# Fitting an antibody to a surface of rings and charges

How do you hold a protein surface on which aromatic rings lie among charged and polar side chains? The rings offer something greasy to cover, but covering them can strip water from their polar neighbours, which then need new partners. That was the problem posed by our target, a cytoplasmic protein from Enterobacteriaceae.

The target sequence: MLAKYINMALLDSEPSATCQSETERDELSEVVKITSTWTFPDGVVIQCIREDELFQESVNQCPECWINWTVIESAGFPVLPRQKNFFNFCQQRFWLRKNIEIYHDT

The starting antibody Fv, with its heavy chain (HC) and light chain (LC): VH: EVQLVESGGGLVQPGGSLRLSCAASGFTISDDEMHWVRQAPGKGLEWVAKIHTNFSPIYYADSVKGRFTISADTSKNTAYLQMNSLRAEDTAVYYCSREDGDSADDRMDYWGQGTLVTVSS VL: DIQMTQSPSSLSASVGDRVTITCRASQDIYYDLAWYQQKPGKAPKLLIYSTDYLESGVPSRFSGSRSGTDFTLTISSLQPEDFATYYCQQSFWRRGITFGQGTKVEIK

Co-folded model of the target and the binder:
Amino acid sequence: MLAKYINMALLDSEPSATCQSETERDELSEVVKITSTWTFPDGVVIQCIREDELFQESVNQCPECWINWTVIESAGFPVLPRQKNFFNFCQQRFWLRKNIEIYHDT
Amino acid sequence: EVQLVESGGGLVQPGGSLRLSCAASGFTISDDEMHWVRQAPGKGLEWVAKIHTNFSPIYYADSVKGRFTISADTSKNTAYLQMNSLRAEDTAVYYCSREDGDSADDRMDYWGQGTLVTVSS
Amino acid sequence: DIQMTQSPSSLSASVGDRVTITCRASQDIYYDLAWYQQKPGKAPKLLIYSTDYLESGVPSRFSGSRSGTDFTLTISSLQPEDFATYYCQQSFWRRGITFGQGTKVEIK
Repeated sequence: MLAKYINMALLDSEPSATCQSETERDELSEVVKITSTWTFPDGVVIQCIREDELFQESVNQCPECWINWTVIESAGFPVLPRQKNFFNFCQQRFWLRKNIEIYHDT
Repeated sequence: EVQLVESGGGLVQPGGSLRLSCAASGFTISDDEMHWVRQAPGKGLEWVAKIHTNFSPIYYADSVKGRFTISADTSKNTAYLQMNSLRAEDTAVYYCSREDGDSADDRMDYWGQGTLVTVSS
Repeated sequence: DIQMTQSPSSLSASVGDRVTITCRASQDIYYDLAWYQQKPGKAPKLLIYSTDYLESGVPSRFSGSRSGTDFTLTISSLQPEDFATYYCQQSFWRRGITFGQGTKVEIK
């Protein structure tokens, strides 16, 4: 389950996992792009690409933030889905809660 | 059973306005992404707009940005497409579709039957 | 802005033939590609999502594959009900969605 690995990455709950991150700032297009790659001890590798707008003026609780998670290496496990996009952190949180509950019950 | 029913299509003059409705049943639209996809006569599919009522910004194809507005009324379980400043090239069958937000990305698993919009003088 | 180039635009085939339709993305979309079937006067129907996952109720003669940015829909043994137009769709684009231009499969 991709949701399991995302949750472990976001909570930093797997001490043997490693993360490498790169940040690209483009002030002309007003975007910060962060690429984070997690390698887990079972050999699974997932990558997160996150784009934040530099001068966001939204006052709502879920400002726009493009987030992509991609399975780079599944290490022979059924890590599904292979990709997942979110357009803000609230959508990500909602999806993770639903998919963690399903995973936990099975 | 999941169903989507579009309505509100018709004949309209260039520069006119029309509002399409997509009535949903068998699921709650607040949990999913709703899309409008159009198809001009004899042409391919063109994505128009998407909305997630709770969590996402609204997105539009460049061809309709500033003229069309997607919205939803969760109390009526209905999505809408307000079309203003209509042009001849907006003539198409308009489909609404559901993207299941709980599974894989951009899995448009249910589609309505479509409603025809004709923009002609 | 991701362009999807579908080929061929049309093909003629006989019942029982193996049919292959290709879709090329203008940049890497990893596995984020779906295939739809559309018959005249009908709404599109989802066949395959995430490159190679068969939607429920879709016959196993349909399959999908990926090689880099090239995606392939295969019908292993064409049936009379498979004469239709097929569209690929990417969903990796940050602000929207792109369909290929379609491939019409006609009886020979």

Numbering runs sequentially along each chain, and residues without an HC or LC label belong to the target. All the structures and binding effects here were computed, not measured, and they may be mistaken.

The starting design was our first running best. Its HC faced the target's Phe87 and a helix bearing Gln91, Phe94, Trp95 and Lys98. Its LC reached Arg82 and the strands carrying Glu51 and Trp66, and both chains met the short strand from Gln83 to Asn85.

## Around the rim of the site

We began in CDR-L2 with LC p.Asp52Phe, which, per the model, probably impaired recognition of the target. The aspartate had formed a salt bridge with the target's Arg82. With phenylalanine there, the complex could not be placed reliably, so the new contacts were unknown. A ring cannot supply a negative charge, and losing that pairing was a plausible cause. We kept the starting design.

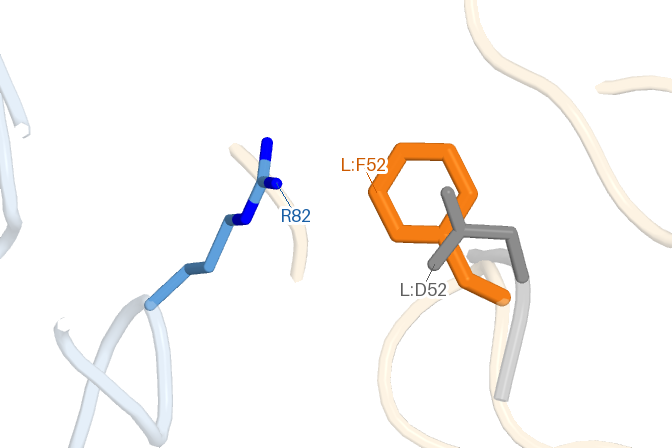
LC p.Asp52Phe beside the target's Arg82, with the old side chain in gray, the new one in orange and target residues in blue. Here and below, any dashes link polar atoms that lie close in one sampled model; only those that persist from model to model count as bonds in the text.

Where HC p.Asp31Leu and HC p.Asp102Thr were made together, predicted affinity was preserved. In CDR-H1, leucine settled against the target's Phe94, which the aspartate had only grazed. In CDR-H3, threonine gave up a salt bridge to Lys98 and merely brushed Phe94, Trp95 and Asn99. New contacts elsewhere included backbone hydrogen bonds to Trp95 and Gln83. Gains may have offset a loss, but we could not separate the mutations, and neither was carried forward.

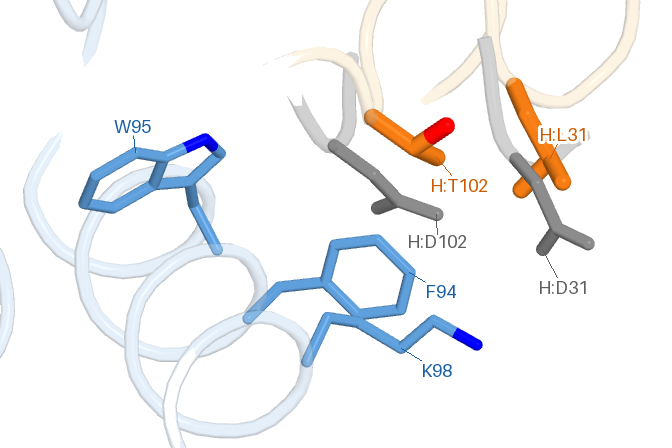
HC p.Asp102Thr and HC p.Asp31Leu with the target's Phe94, Trp95 and Lys98.

According to the prediction, LC p.Ser91Asp made the binder no better or worse at holding the target. Both residues made a backbone hydrogen bond to the target's Asn85, and such a bond can survive a change of side chain. Nearby in CDR-L3, LC Trp93 came to rest against Ile49 and Trp66, with no evident net benefit. The running best stood.

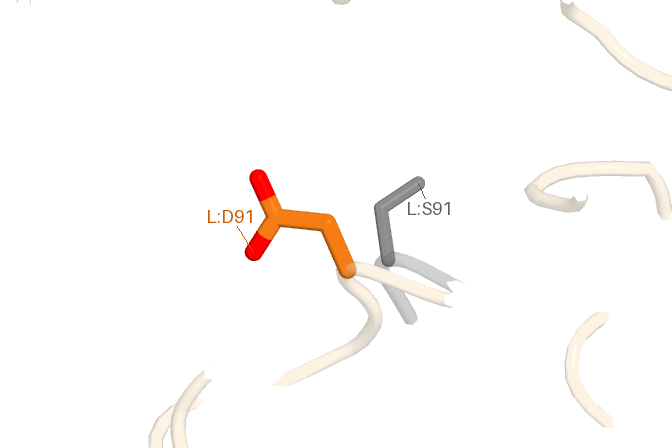
LC p.Ser91Asp, with no target residue near enough to be drawn.

## Along the target's short strand

For the HC p.Ser103Glu variant, the computed strength of binding grew. This CDR-H3 position made a backbone hydrogen bond to the target's Lys84 both before and after, so the contacts did not explain the gain. The design became the running best.

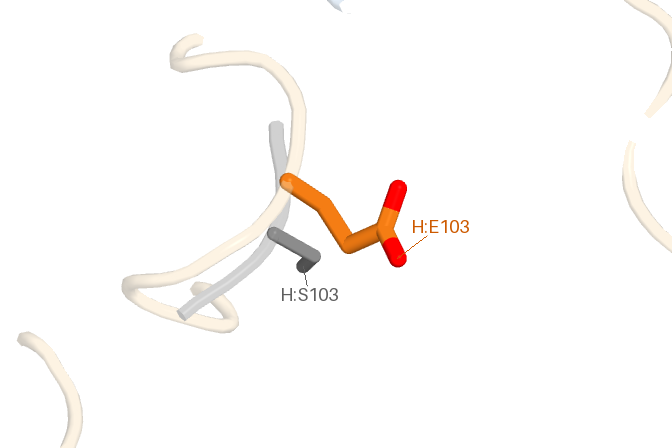
HC p.Ser103Glu, shown alone because no target residue lies close enough.

Per the model, LC p.Asp32Ala probably left recognition of the target intact. The aspartate in CDR-L1 had leaned on the target's Gln83, whereas the shorter alanine hardly reached it. HC Phe55 also lost a backbone hydrogen bond to Asn88. Apparently these contacts could be spared at this stage, but with nothing gained we retained the aspartate.

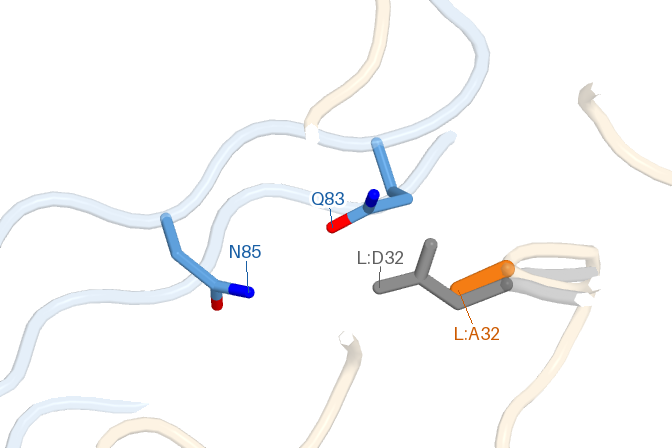
LC p.Asp32Ala near the target's Gln83 and Asn85.

Where HC p.Gly101Gln was combined with LC p.Trp93Ser, modelled affinity climbed. Glutamine kept the glycine's backbone hydrogen bonds to the target's Lys84 and Trp95, and added a further hydrogen bond to Lys84, as an amide side chain is well equipped to do. The LC tryptophan had held no steady contact in the running best, and serine just skimmed Trp66 and Phe87. Meanwhile, LC Ile29 and LC Asp32 gained hydrogen bonds to Gln83. Either mutation, or both, could have been responsible, and both entered the running best.

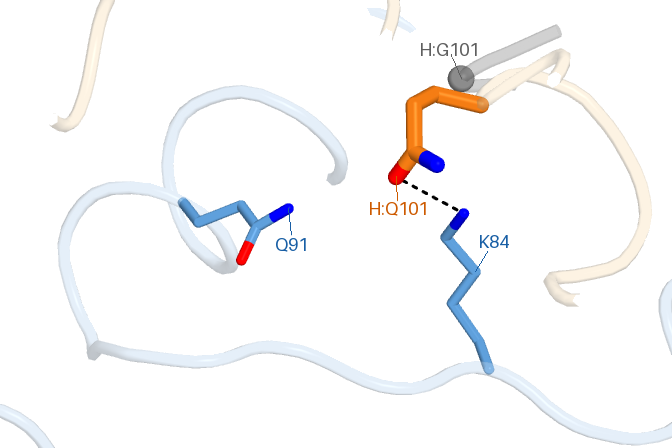
HC p.Gly101Gln with the target's Lys84 and Gln91.

## The helix and the acidic strand

According to the prediction, HC p.Asp31Arg made the binder worse at holding the target. The aspartate had been in marginal contact with the target's Phe94, while arginine brought a positive charge close to Lys98. Repulsion was a reasonable inference, although LC Ile29 also lost its backbone bond to Gln83 and LC Phe92 gained contact with Ile49. We set the design aside.

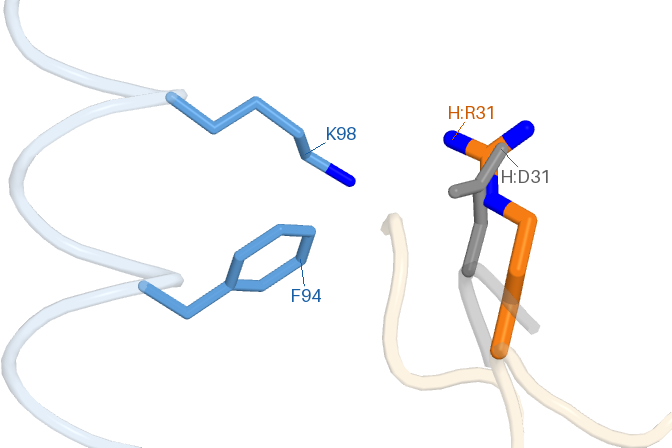
HC p.Asp31Arg beside the target's Phe94 and Lys98.

For the variant carrying HC p.Asp31Ile and LC p.Arg94Val, the predicted strength of binding shrank sharply. No trustworthy arrangement of the complex emerged. The LC arginine had formed salt bridges with the target's Glu51 and Glu53 while lying against Trp66, and valine has neither the charge nor the reach for that job. Since HC position 31 had tolerated leucine in an earlier pair, suspicion fell mainly on the lost arginine, though no design isolated it. Neither mutation was kept.

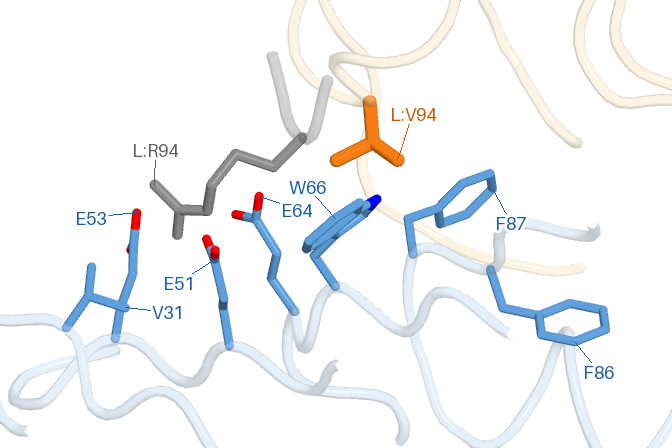
LC p.Arg94Val among target residues including Glu51, Glu53 and Trp66.

Per the model, HC p.Asn54His probably enhanced recognition of the target. Asparagine and histidine alike made only glancing contact from CDR-H2 to the target's Phe94, leaving the improvement without a clear structural explanation. The histidine joined the running best.

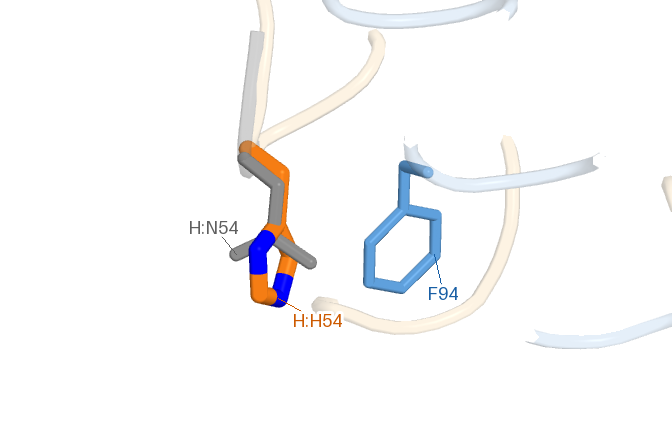
HC p.Asn54His next to the target's Phe94.

## The CDR-H3 loop

Where HC p.Asp105Tyr was made, predicted affinity fell steeply. The aspartate had nestled against the target's Lys84 and Asn85, pairing with the lysine's charge and hydrogen bonding to both the backbone and side chain of the asparagine. Tyrosine lay against Leu80 and Pro81 instead. HC Asp106 picked up a salt bridge to Lys84, but HC Gln101 and HC Asp102 lost backbone bonds, and HC Pro57 left Phe87. A compact carboxylate seemed to organize this region in a way that a bulky ring could not. The running best was unchanged.

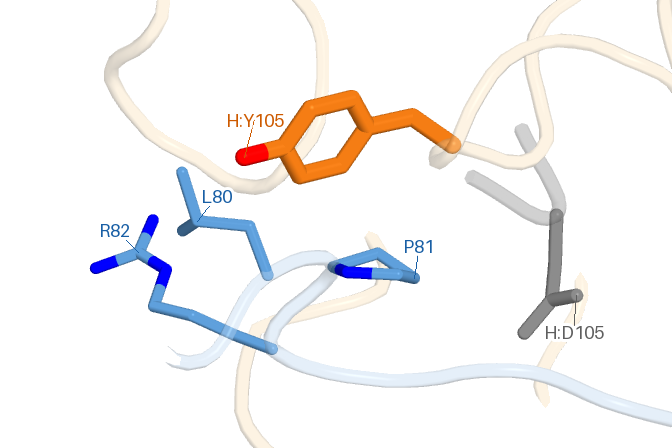
HC p.Asp105Tyr near the target's Leu80, Pro81 and Arg82, with the old binder laid onto the new pose.

According to the prediction, HC p.Glu103Ile left the binder's hold on the target about the same. By now the glutamate only brushed the target's Pro81, and isoleucine did likewise, while HC Glu33 gained a hydrogen bond to Gln91. That a hydrocarbon served equally well suggested that the earlier gain over serine need not have come from charge. Glutamate stayed.

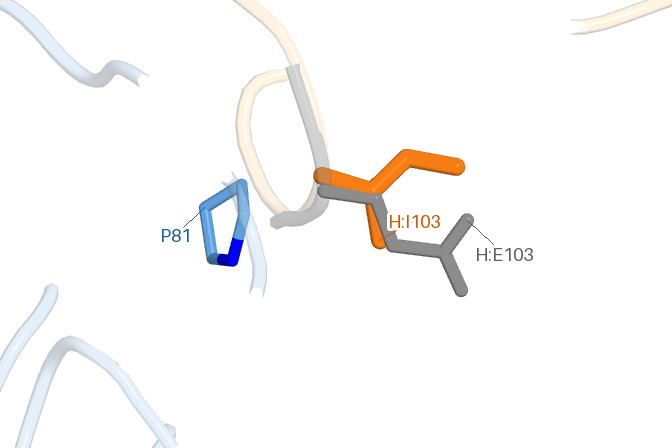
HC p.Glu103Ile beside the target's Pro81.

For the HC p.Asp102Gly variant, the modelled strength of binding shrank. The aspartate's salt bridge to the target's Lys98 and backbone bond to Trp95 gave way to faint contact with Trp95 and Asn99. Despite new contacts with Gln91 elsewhere, HC Gln101 lost its backbone bond to Lys84 and HC Asp105 loosened its grip on Asn85. Threonine had also removed this salt bridge without a net penalty, albeit alongside another mutation, so glycine's flexibility may have mattered as well as the missing charge. We kept the aspartate.

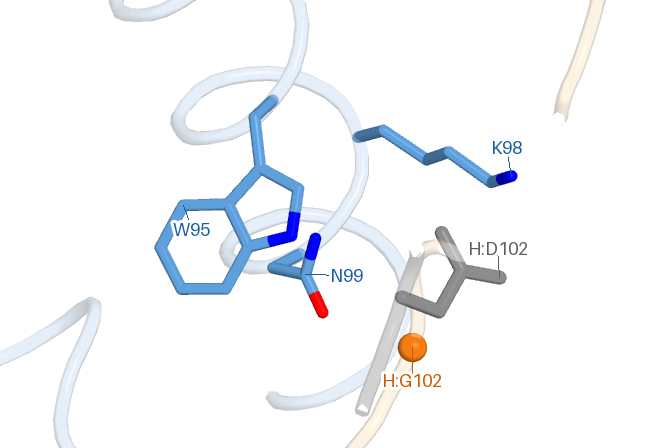
HC p.Asp102Gly with the target's Trp95, Lys98 and Asn99.

## The aromatic patches

Per the model, HC p.Glu33Gly probably impaired recognition of the target. The glutamate in CDR-H1 had only lightly met the target's Phe87 and Gln91, and glycine made no lasting contact. Backbone bonds from HC Asp102 to Trp95 and from LC Ile29 to Gln83 also disappeared, hinting that the glutamate helped position other parts of the binder. The mutation was dropped.

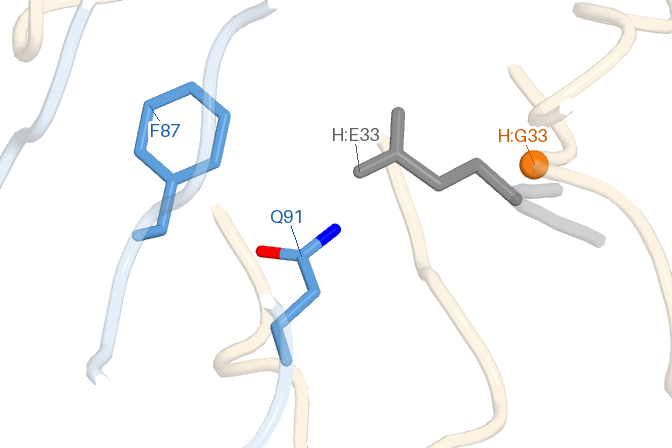
HC p.Glu33Gly near the target's Phe87 and Gln91.

Where LC p.Phe92Leu was made, computed affinity dropped a long way. Phenylalanine had covered the target's Trp66 and Asn68. Leucine still met Trp66, and even gained a backbone hydrogen bond to it, but lost Asn68, while HC Lys50 came away from Phe87. Hydrophobicity alone seemed insufficient at a spot that probably suited a broad, flat ring. The running best stayed as it was.

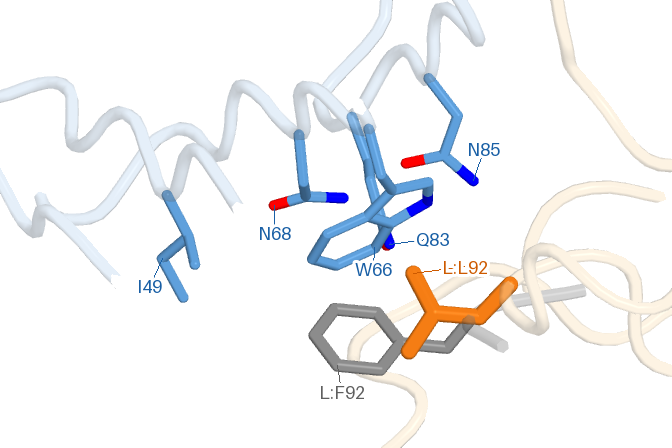
LC p.Phe92Leu among target residues including Trp66 and Asn68.

According to the prediction, HC p.Pro57Phe made the binder better at holding the target. Proline in CDR-H2 had rested against the target's Glu64 and Phe87. Phenylalanine kept Phe87 and exchanged Glu64 for Gln91, to which HC Gln101 now hydrogen bonded. A larger aromatic face plausibly covered this patch more fully. This design became the running best.

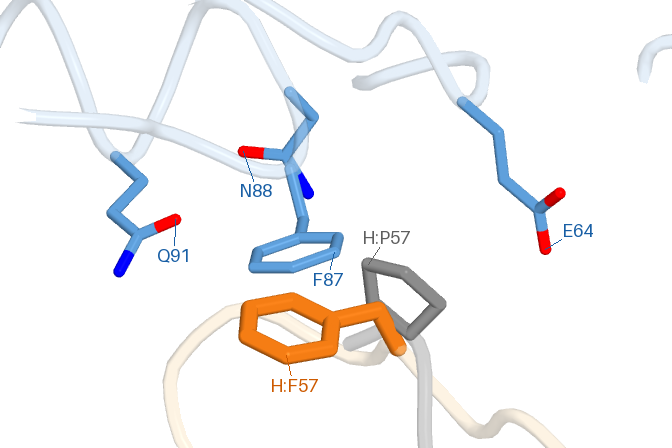
HC p.Pro57Phe with the target's Glu64, Phe87, Asn88 and Gln91.

## What the target asks of a binder

The best design overall carried HC p.Asn54His, p.Pro57Phe, p.Gly101Gln and p.Ser103Glu, together with LC p.Trp93Ser. It was predicted to bind far better than the start, with a confidently modelled interface.

Its sequence: VH: EVQLVESGGGLVQPGGSLRLSCAASGFTISDDEMHWVRQAPGKGLEWVAKIHTHFSFIYYADSVKGRFTISADTSKNTAYLQMNSLRAEDTAVYYCSREDQDEADDRMDYWGQGTLVTVSS VL: DIQMTQSPSSLSASVGDRVTITCRASQDIYYDLAWYQQKPGKAPKLLIYSTDYLESGVPSRFSGSRSGTDFTLTISSLQPEDFATYYCQQSFSRRGITFGQGTKVEIK

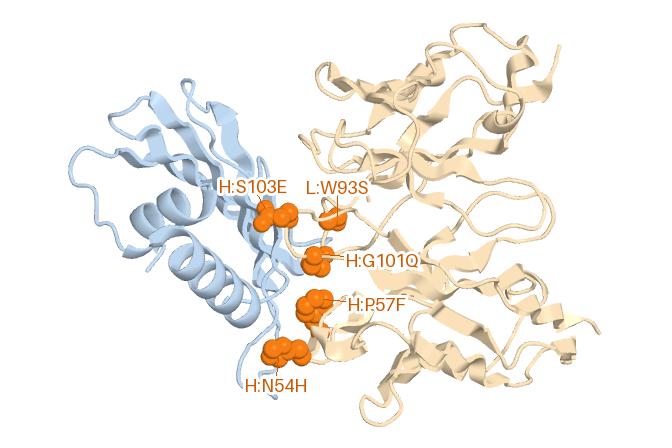
The whole final complex, with the target in pale blue, the binder in pale orange and side chains that differ from the start as orange spheres.

The predictions favored matching charges at specific places: a compact acid at HC 105 for the target's Lys84 and Asn85, and aspartates at LC 52 for Arg82 and, less decisively, HC 102 for Lys98. Arginine at LC 94 suited the acidic strand, though it was changed only as part of a pair.

They also favored aromatic rings at LC 92, over Trp66 and Asn68, and at HC 57, over Phe87 and Gln91. HC Phe55 covered the helix but was never varied. HC Gln101 supplied polar contacts, sharing its credit with LC Ser93, while HC His54 and HC Glu103 helped for reasons that remained unclear. LC 32, LC 91 and HC 103 each allowed some latitude.

What the predictions discouraged was a positive charge at HC 31 near Lys98, glycine at HC 33 or HC 102, leucine in place of the ring at LC 92, and aromatic side chains in place of the acids facing Arg82 and Lys84.